The target is a DNA-binding helix-turn-helix protein from Bacillota, possibly a single domain of it.

Target sequence: MELKNRLQIILDEQHLKQKDFAQAIKVTESYVSNMLNGKRKNISESLAVLIEQTYGYSSQWILTGEGERYITQSRIPELSPTKKRLISEIEKMSDAELDAVLVFINSLDDYKKAFNASDKN

Starting nanobody, numbered sequentially along the chain: QVQLVESGGGLVQAGGSLRLSCAASGSISNIFQVGWYRQAPGKQRELVATINFLGKLVYADSVKGRFTISRDNAKNTVYLQMNSLKPEDTAVYYCRHLLLSGDRLTDYWGQGTQVTVSS

A model of the two together, with the target as the first chain:
Amino acid sequence: MELKNRLQIILDEQHLKQKDFAQAIKVTESYVSNMLNGKRKNISESLAVLIEQTYGYSSQWILTGEGERYITQSRIPELSPTKKRLISEIEKMSDAELDAVLVFINSLDDYKKAFNASDKN
Amino acid sequence: QVQLVESGGGLVQAGGSLRLSCAASGSISNIFQVGWYRQAPGKQRELVATINFLGKLVYADSVKGRFTISRDNAKNTVYLQMNSLKPEDTAVYYCRHLLLSGDRLTDYWGQGTQVTVSS
């Protein structure tokens, strides 16, 4: 699958006119036309990222044809099991309990600062 | 499954305003994009305004500055405020919800609501 085919998929799925696509990604209509007819076979990484940010199609997939076509919230680095467990517990807590947790966290910060200042030897 | 109900269309004079609503019900999860599309007689359906899951707004150039898309997540409702309407805005307007499951998008479309702008 070539770049022209991947871009045509975007235009078809989004029901986009070339004019509107070109304006959204800040290029000329002729630039878009050249990508769709195969005269321009490459796209910059920055332009692929702009398409991703605008329409949700993966810049890696746009650039290379590899990987998943659509970005998802699962592309955000997965939280560690410990962080997931903490978030679940925090959601169950009252505001008063959360205040107590924040006091404890601040105390850990104080220990971290003291420990780091003495980490030579 | 998702059911979409549009409302707010009708006949309006050029320069007037309309507000379209799209109420969604059913199993709504993993929304990739929500938005409004339109189709005039003899033409292909085209994007008017969308909001994606990143919060990015996209408008067709022909409606920028005149139309505003918004949503109320508590009501599962998407709106299109249409100001300074022109006869060329005459079309059937469709609400679309795109849901992402795995690596496949699933389209849900409303029945459409007619907007007619008289000169």

All structures here are computed rather than measured, so every effect on binding is a prediction.

## Candidate 1: positions 53 and 56

The binder mutations F53→H + K56→R, both in CDR2, give stronger predicted binding. F53 lies against target I71, T72 and Q73, whereas histidine trades that packing for a hydrogen bond to the I71 backbone. Arginine keeps the lysine's contact with target T54 and also reaches Q53. Either change may outweigh the accompanying losses, which include a backbone hydrogen bond between binder L47 and target H15. This candidate becomes the working design.

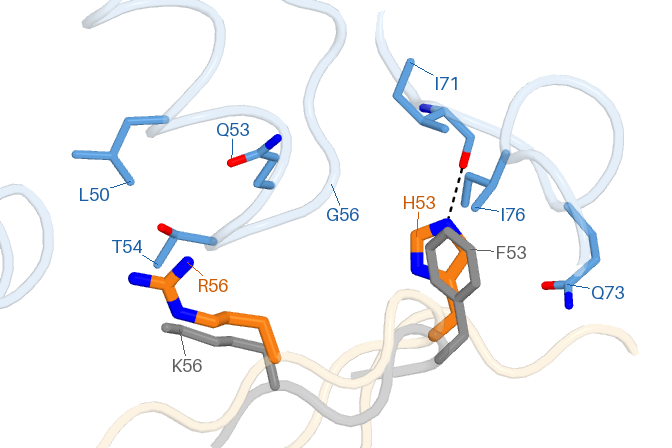
F53→H + K56→R near target Q53, T54 and I71, with old side chains gray, new ones orange and target residues blue. The close-ups each come from a single predicted structure, whose polar contacts are dashed; some don't hold up in repeat predictions, and the text doesn't count them.

## Candidate 2: positions 32 and 59

With F32→L + Y59→L, the nanobody is predicted to bind much more weakly. F32 in CDR1 rests against target Y55, G56 and Y70, while Y59 in CDR2 only grazes target Q23. The variant cannot be placed reliably on the target. Losing the broad ring at 32 is the likelier cause, since leucine is hydrophobic but offers no flat face.

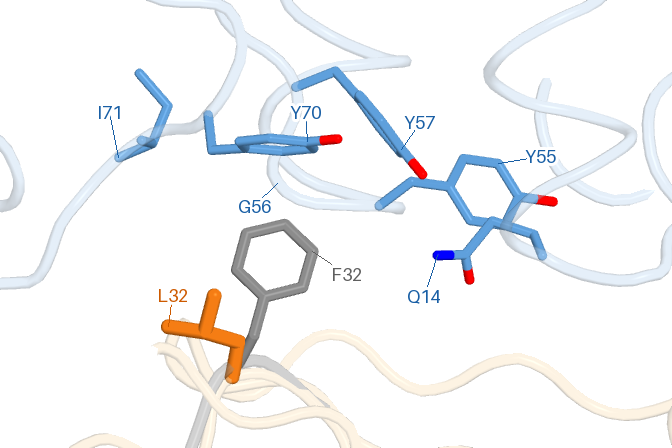
F32→L overlaid on the earlier pose, beside target Y55, G56 and Y70.

## Candidate 3: positions 56 and 100

R56→K + L100→E produces a large predicted loss and no dependable binding geometry. Binder R56 had contacted target Q53 and T54, and L100 in CDR3 had leaned on target Y70. Because the starting design accommodates lysine at 56, suspicion falls more on the glutamate, whose negative charge is a poor match for an aromatic face.

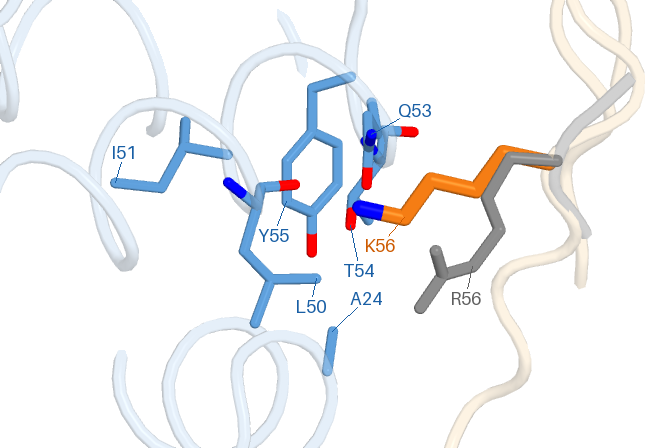
R56→K overlaid on the earlier pose, beside target Q53 and T54.

## Candidate 4: positions 33 and 52

Predicted binding is far weaker for Q33→L + N52→V, and the arrangement of the complex becomes uncertain. Binder Q33 in CDR1 hydrogen-bonds to target Q14, and binder N52 in CDR2 to the backbone of target Q53 and T54. Hydrocarbon side chains cannot replace these bonds and may leave the target's polar groups unpaired.

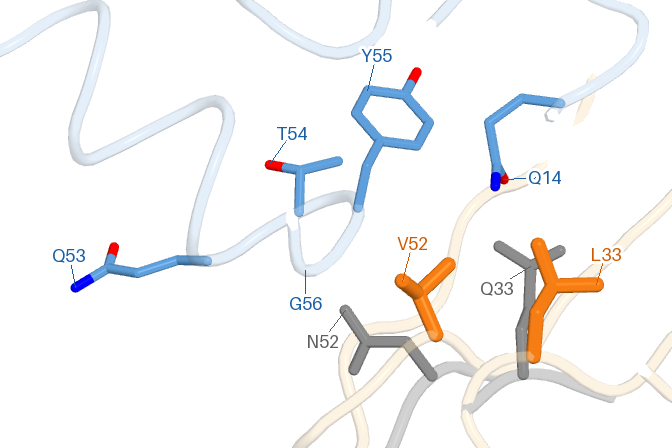
Q33→L + N52→V overlaid on the earlier pose, near target Q14, Q53 and T54.

## Candidate 5: positions 52, 58 and 103

The combination N52→T + V58→L + D103→I is predicted to bind much more weakly, with no trustworthy placement. Binder V58 only brushes target A24, T54 and Y55, and D103 in CDR3 is similarly marginal to target Y70. The clearest interactions at stake are therefore the hydrogen bonds of N52, which threonine, polar but shorter and branched, may be unable to reproduce.

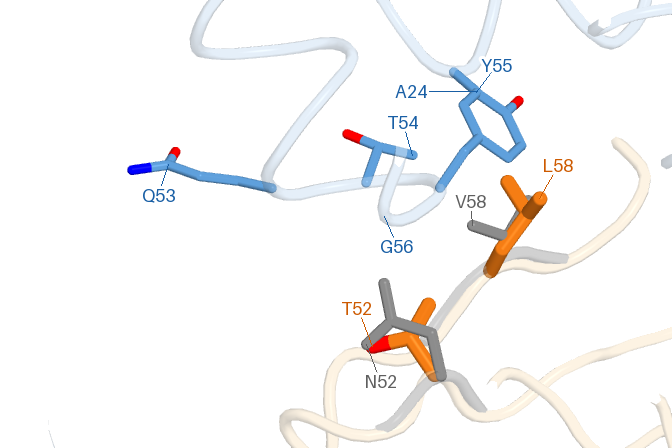
N52→T + V58→L overlaid on the earlier pose, near target A24, Q53, T54 and Y55.

## Candidate 6: positions 33 and 96

A large predicted loss follows Q33→H + R96→E. In the working design, Q33 bonds to target Q14 and R96 in CDR3 to the backbone of target E13. Histidine has a different reach from glutamine, while glutamate cannot donate to a backbone carbonyl and brings like charge toward E13. Either could explain why no convincing complex emerges.

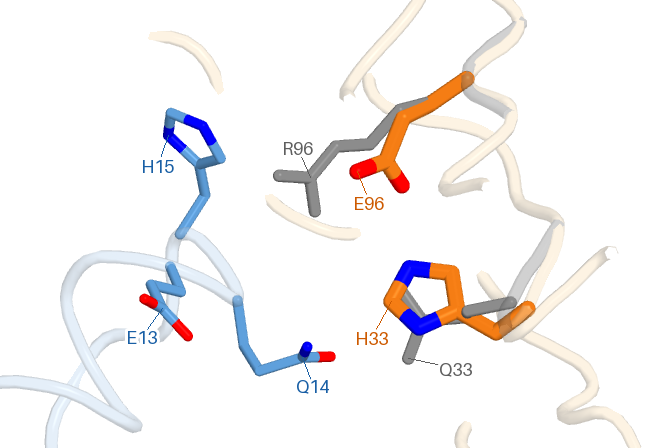
Q33→H + R96→E overlaid on the earlier pose, near target E13, Q14 and H15.

## Candidate 7: positions 32 and 96

F32→E + R96→Q also leaves predicted binding far weaker and the nanobody's position unresolved. A carboxylate replaces the ring that sat against target Y55, G56 and Y70, where shedding its water would be costly. Glutamine can donate hydrogen bonds, but it may be too short to reach the target E13 backbone as arginine does.

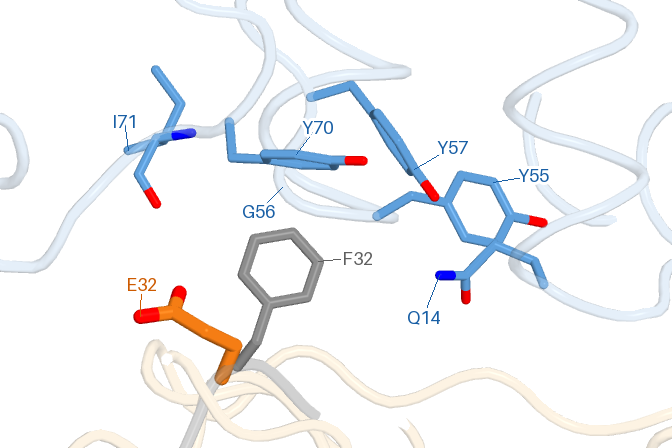
F32→E overlaid on the earlier pose, beside target Y55, G56 and Y70.

## Candidate 8: positions 32, 33 and 58

The nanobody carrying F32→I + Q33→R + V58→L is predicted to bind much more weakly and has no well-defined orientation. Branched isoleucine may fit poorly where F32 met target Y55, G56 and Y70, and arginine may overshoot the bond Q33 made with target Q14. Binder V58 had little contact to lose, though a larger residue could crowd its surroundings.

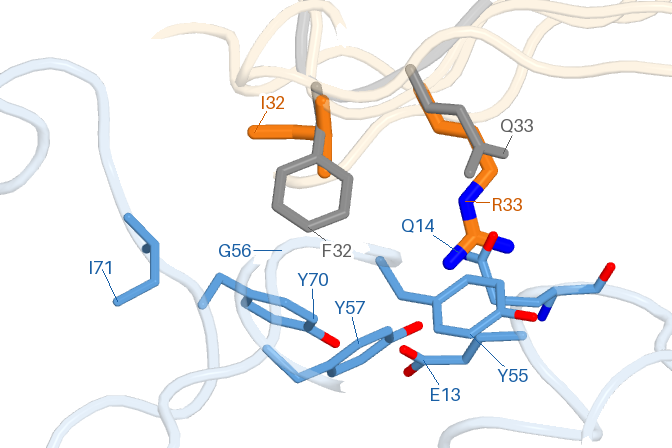
F32→I + Q33→R overlaid on the earlier pose, near target Q14, Y55, G56 and Y70.

## Candidate 9: positions 52 and 58

For N52→G + V58→D, the predicted loss is large. Glycine removes the amide that engaged the backbone of target Q53 and T54, and may loosen CDR2. Aspartate introduces charge near the uncharged target residues A24, T54 and Y55. Without a reliable model of the complex, both explanations remain tentative.

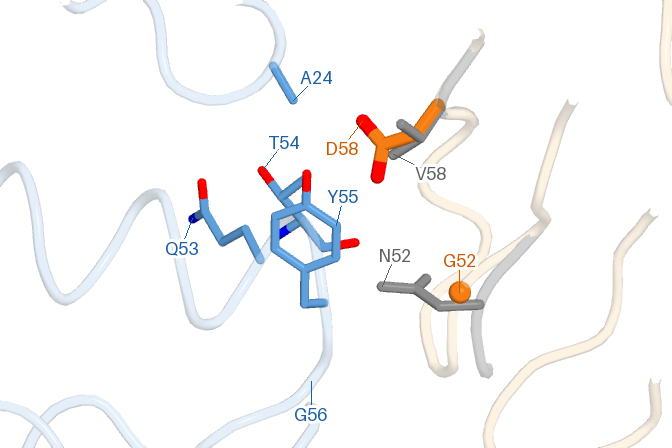
N52→G + V58→D overlaid on the earlier pose, near target A24, Q53, T54 and Y55.

## Candidate 10: positions 32, 56 and 103

Predicted binding becomes much weaker with F32→E + R56→A + D103→P, and no credible placement is found. The binder gives up its aromatic contact with target Y55, G56 and Y70, together with the long side chain that reached target Q53 and T54. Proline may also reshape CDR3 near target Y70.

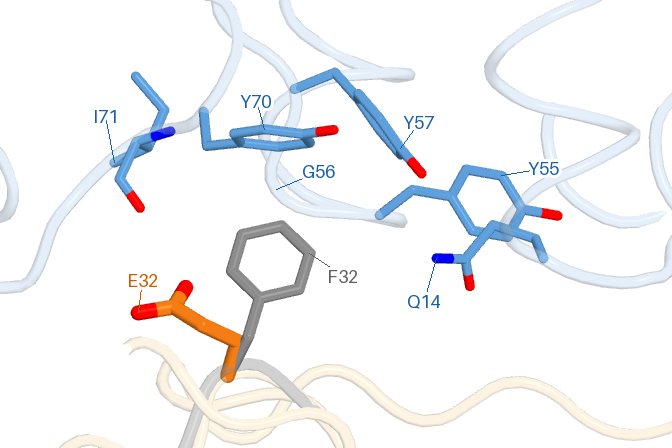
F32→E overlaid on the earlier pose, among target Y55, G56, Y57 and Y70.

## Candidate 11: positions 54 and 100

L54→Y + L100→W is predicted to bind far more weakly. In CDR2, tyrosine retains the leucine's contact with target Q53 and both touches and hydrogen-bonds to target E52. Tryptophan extends from target Y70 to T72. Binder Y37, in the framework, loses its hydrogen bond to the target Q14 backbone, but binder L47 regains its bond to H15. These mostly richer contacts do not explain the outcome.

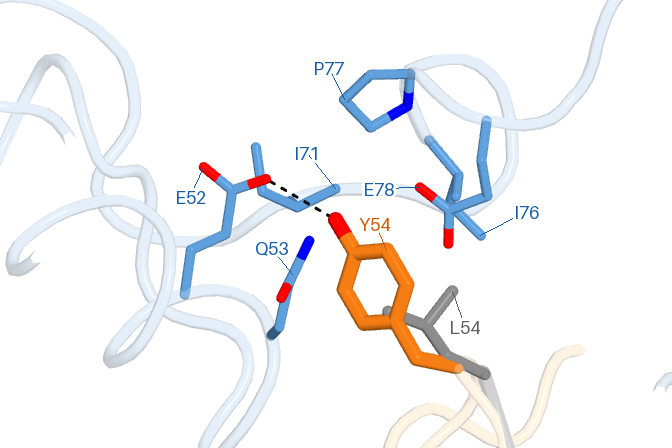
L54→Y near target E52, Q53 and I71, with the old binder overlaid on the new pose.

## Candidate 12: positions 32 and 53

The pair F32→N + H53→S gives a large predicted loss, with the binding mode left in doubt. Small, polar asparagine is unlikely to cover target Y55, G56 and Y70 as phenylalanine does. Serine may also fall short of the target I71 backbone, to which H53 was bonded.

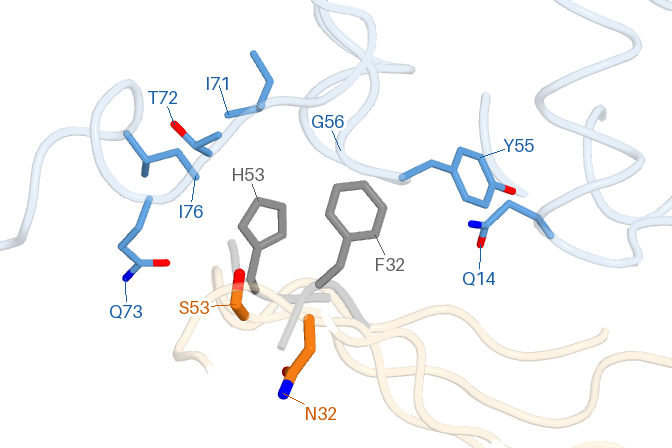
F32→N + H53→S overlaid on the earlier pose, near target Y55, G56 and I71.

## Candidate 13: positions 53, 58 and 100

With H53→V + V58→N + L100→K, the nanobody is predicted to bind much more tightly. Valine exchanges the hydrogen bond to target I71 for packing against that residue, a natural hydrophobic pairing. Asparagine at 58 settles against target T54, which V58 only skimmed. Lysine preserves the contact with target Y70, and its hydrocarbon stem and positive tip could both suit an aromatic ring.

Nearby, binder F32 now meets target Y57 and binder N52 meets target Y55, although R56 loses T54. The pattern suggests a better overall seating, but no single mutation can be credited. All three are carried into the new working design.

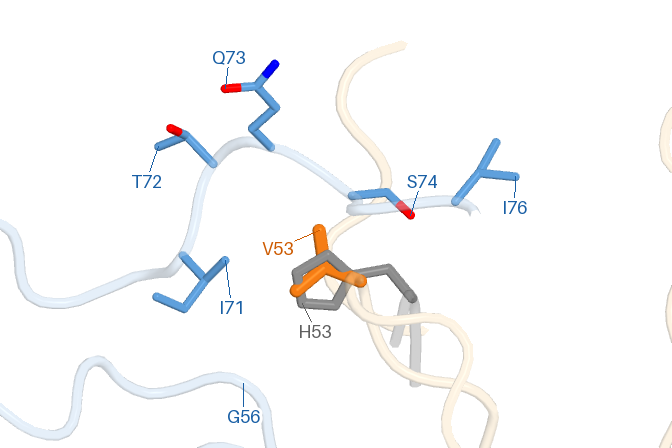
H53→V beside target I71, T72 and Q73.

## Candidate 14: positions 96 and 103

Against this working design, R96→H + D103→L has weaker predicted binding. Histidine loses the arginine's hydrogen bond to the target E13 backbone and only skims target H15, while position 103 remains peripheral to target Y70. Binder D107 gains a bond to H15 and binder L105 reaches E13, but these apparently fail to compensate, particularly as binder Y37 and N52 also lose packing.

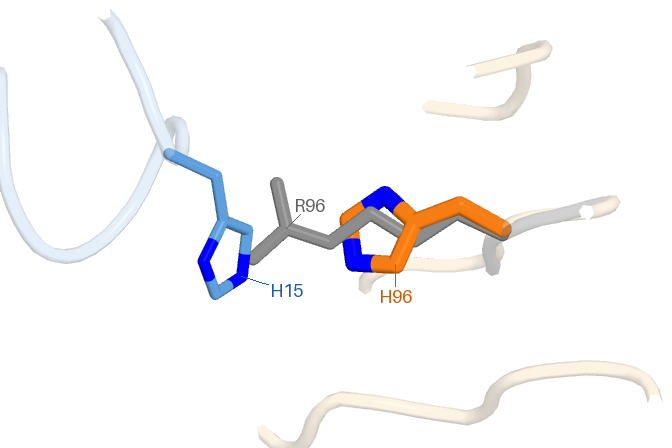
R96→H near target H15, with the old binder overlaid on the new pose.

## Candidate 15: positions 33, 54 and 100

Q33→T + L54→Q + K100→Q brings a large predicted loss and no reliable complex. Threonine may be too short for the bond to target Q14. Glutamine at 54 puts a polar group where leucine nestled against target E52, Q53 and I71, and glutamine at 100 removes the positive charge beside target Y70.

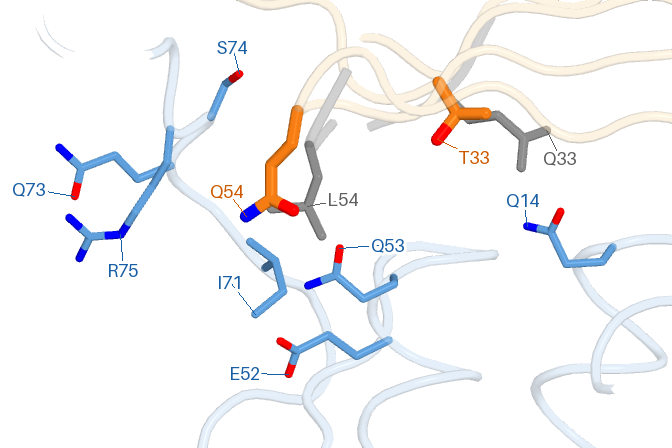
Q33→T + L54→Q overlaid on the earlier pose, near target Q14, E52, Q53 and I71.

## Candidate 16: positions 54 and 105

Predicted binding is much weaker after L54→K + L105→R. Lysine leaves target E52 and lies along target residues Q53 to G56 and I71. In CDR3, arginine abandons the leucine's contact with target Y70 for a salt bridge to target E13. The nanobody shifts and binder Y37 loses its hold on target Q14, suggesting that the new charge pair comes at the expense of the wider fit.

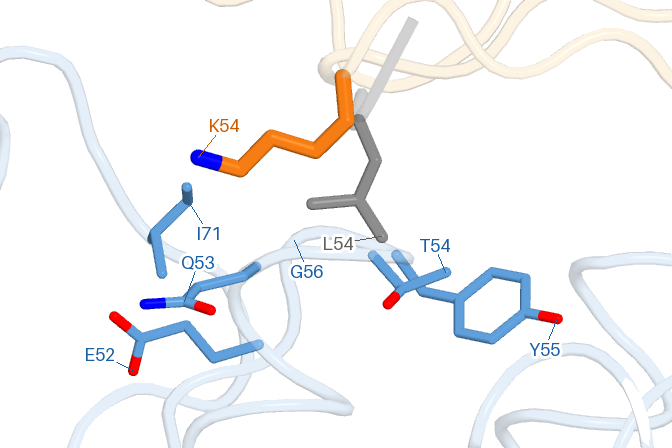
L54→K near target E52, Q53, T54 and I71, with the old binder overlaid on the new pose.

## Candidate 17: positions 54, 58 and 103

The mutations L54→F + N58→Y + D103→L yield a large predicted loss. Phenylalanine keeps the leucine's partners, target E52, Q53 and I71, and L103 picks up target E68. Tyrosine at 58 contacts target A24 instead of T54, and binder N52 loses target Y55. The bulkier rings may disturb CDR2, though such modest contact changes hardly account for the size of the effect.

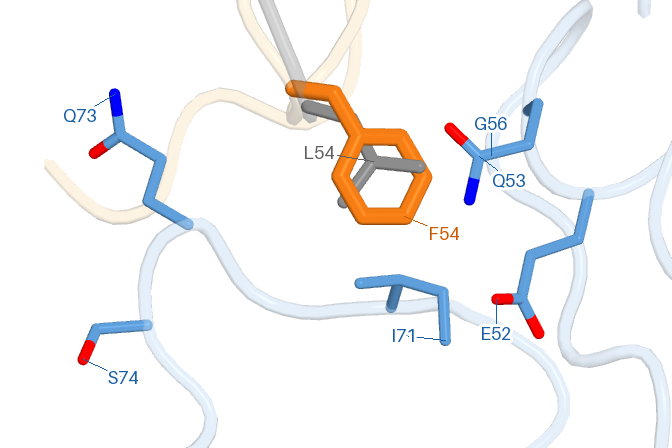
L54→F beside target E52, Q53 and I71.

## Candidate 18: positions 32, 98 and 105

F32→M + L98→D + L105→V is predicted to bind far more weakly. Methionine retains target Y70 but not G56 or Y57. In CDR3, aspartate replaces a leucine that grazed target Q14 and brings negative charge near target E13, while valine touches both E13 and Y70. The binder moves, and its Q33 and Y37 lose their hydrogen bonds to target Q14, a plausible source of the loss.

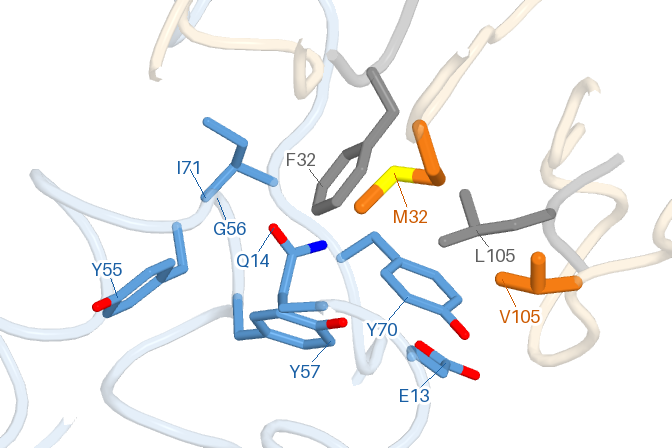
F32→M + L105→V near target E13, G56, Y57 and Y70.

## Candidate 19: positions 100 and 105

For K100→E + L105→F, predicted binding is far weaker and the nanobody's placement is uncertain. Both original residues lie against target Y70. Glutamate reverses the charge beside this ring, in a region that also holds target E68, and phenylalanine may be too bulky for the space leucine occupied.

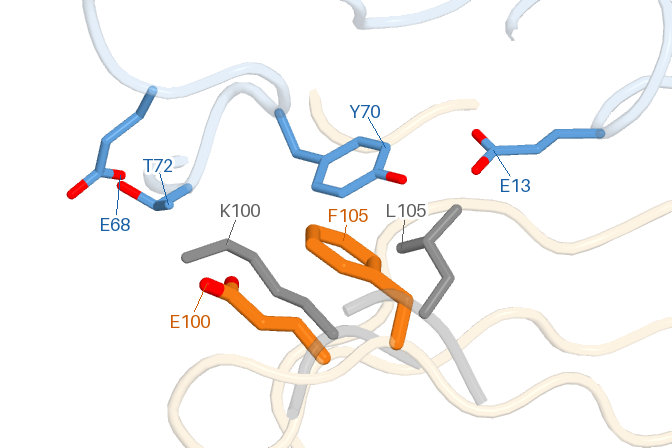
K100→E + L105→F overlaid on the earlier pose, near target E13, E68 and Y70.

## What the predictions favor

The best design is candidate 13, which differs from the start by F53→V + K56→R + V58→N + L100→K. It is predicted to bind much more tightly than the starting nanobody, and its interface is modelled with confidence.

Final sequence: QVQLVESGGGLVQAGGSLRLSCAASGSISNIFQVGWYRQAPGKQRELVATINVLGRLNYADSVKGRFTISRDNAKNTVYLQMNSLKPEDTAVYYCRHLLKSGDRLTDYWGQGTQVTVSS

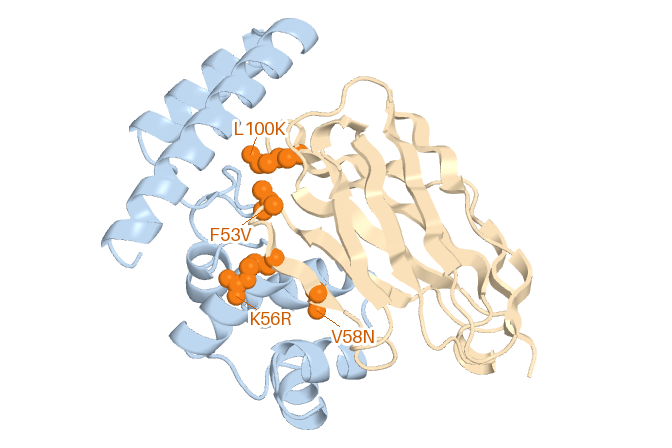
The final complex, with the target pale blue, the binder pale orange and side chains that differ from the start as orange spheres.

Because mutations always come in combination, the preference at each position is an inference. Around target Y70, the predictions favor an aromatic ring at binder position 32, which also covers G56 and Y57, supported by lysine at 100 and leucine at 105. Every candidate that replaces F32 suffers a large predicted loss, even when the substitute is hydrophobic.

Along target E13 to H15, they favor hydrogen-bonding side chains of the right reach: glutamine at 33 for Q14, tyrosine at 37 for the Q14 backbone and arginine at 96 for the E13 backbone. Framework residues W109 and L47 add packing against target H15 and L16.

In CDR2, the favored arrangement has asparagine at 52 bonded to the backbone of target Q53 and T54, arginine at 56 bonded to Q53, and asparagine at 58 against T54. Modestly sized aliphatic residues, valine at 53 and leucine at 54, meet target I71.

The predictions argue against acidic residues at binder positions 32, 58, 96, 98 and 100, against bulkier rings at 54, 58, 100 and 105, and against replacing the amides at 33 and 52. They favor keeping these complementary contacts together over adding a hydrogen bond or salt bridge that unsettles the rest.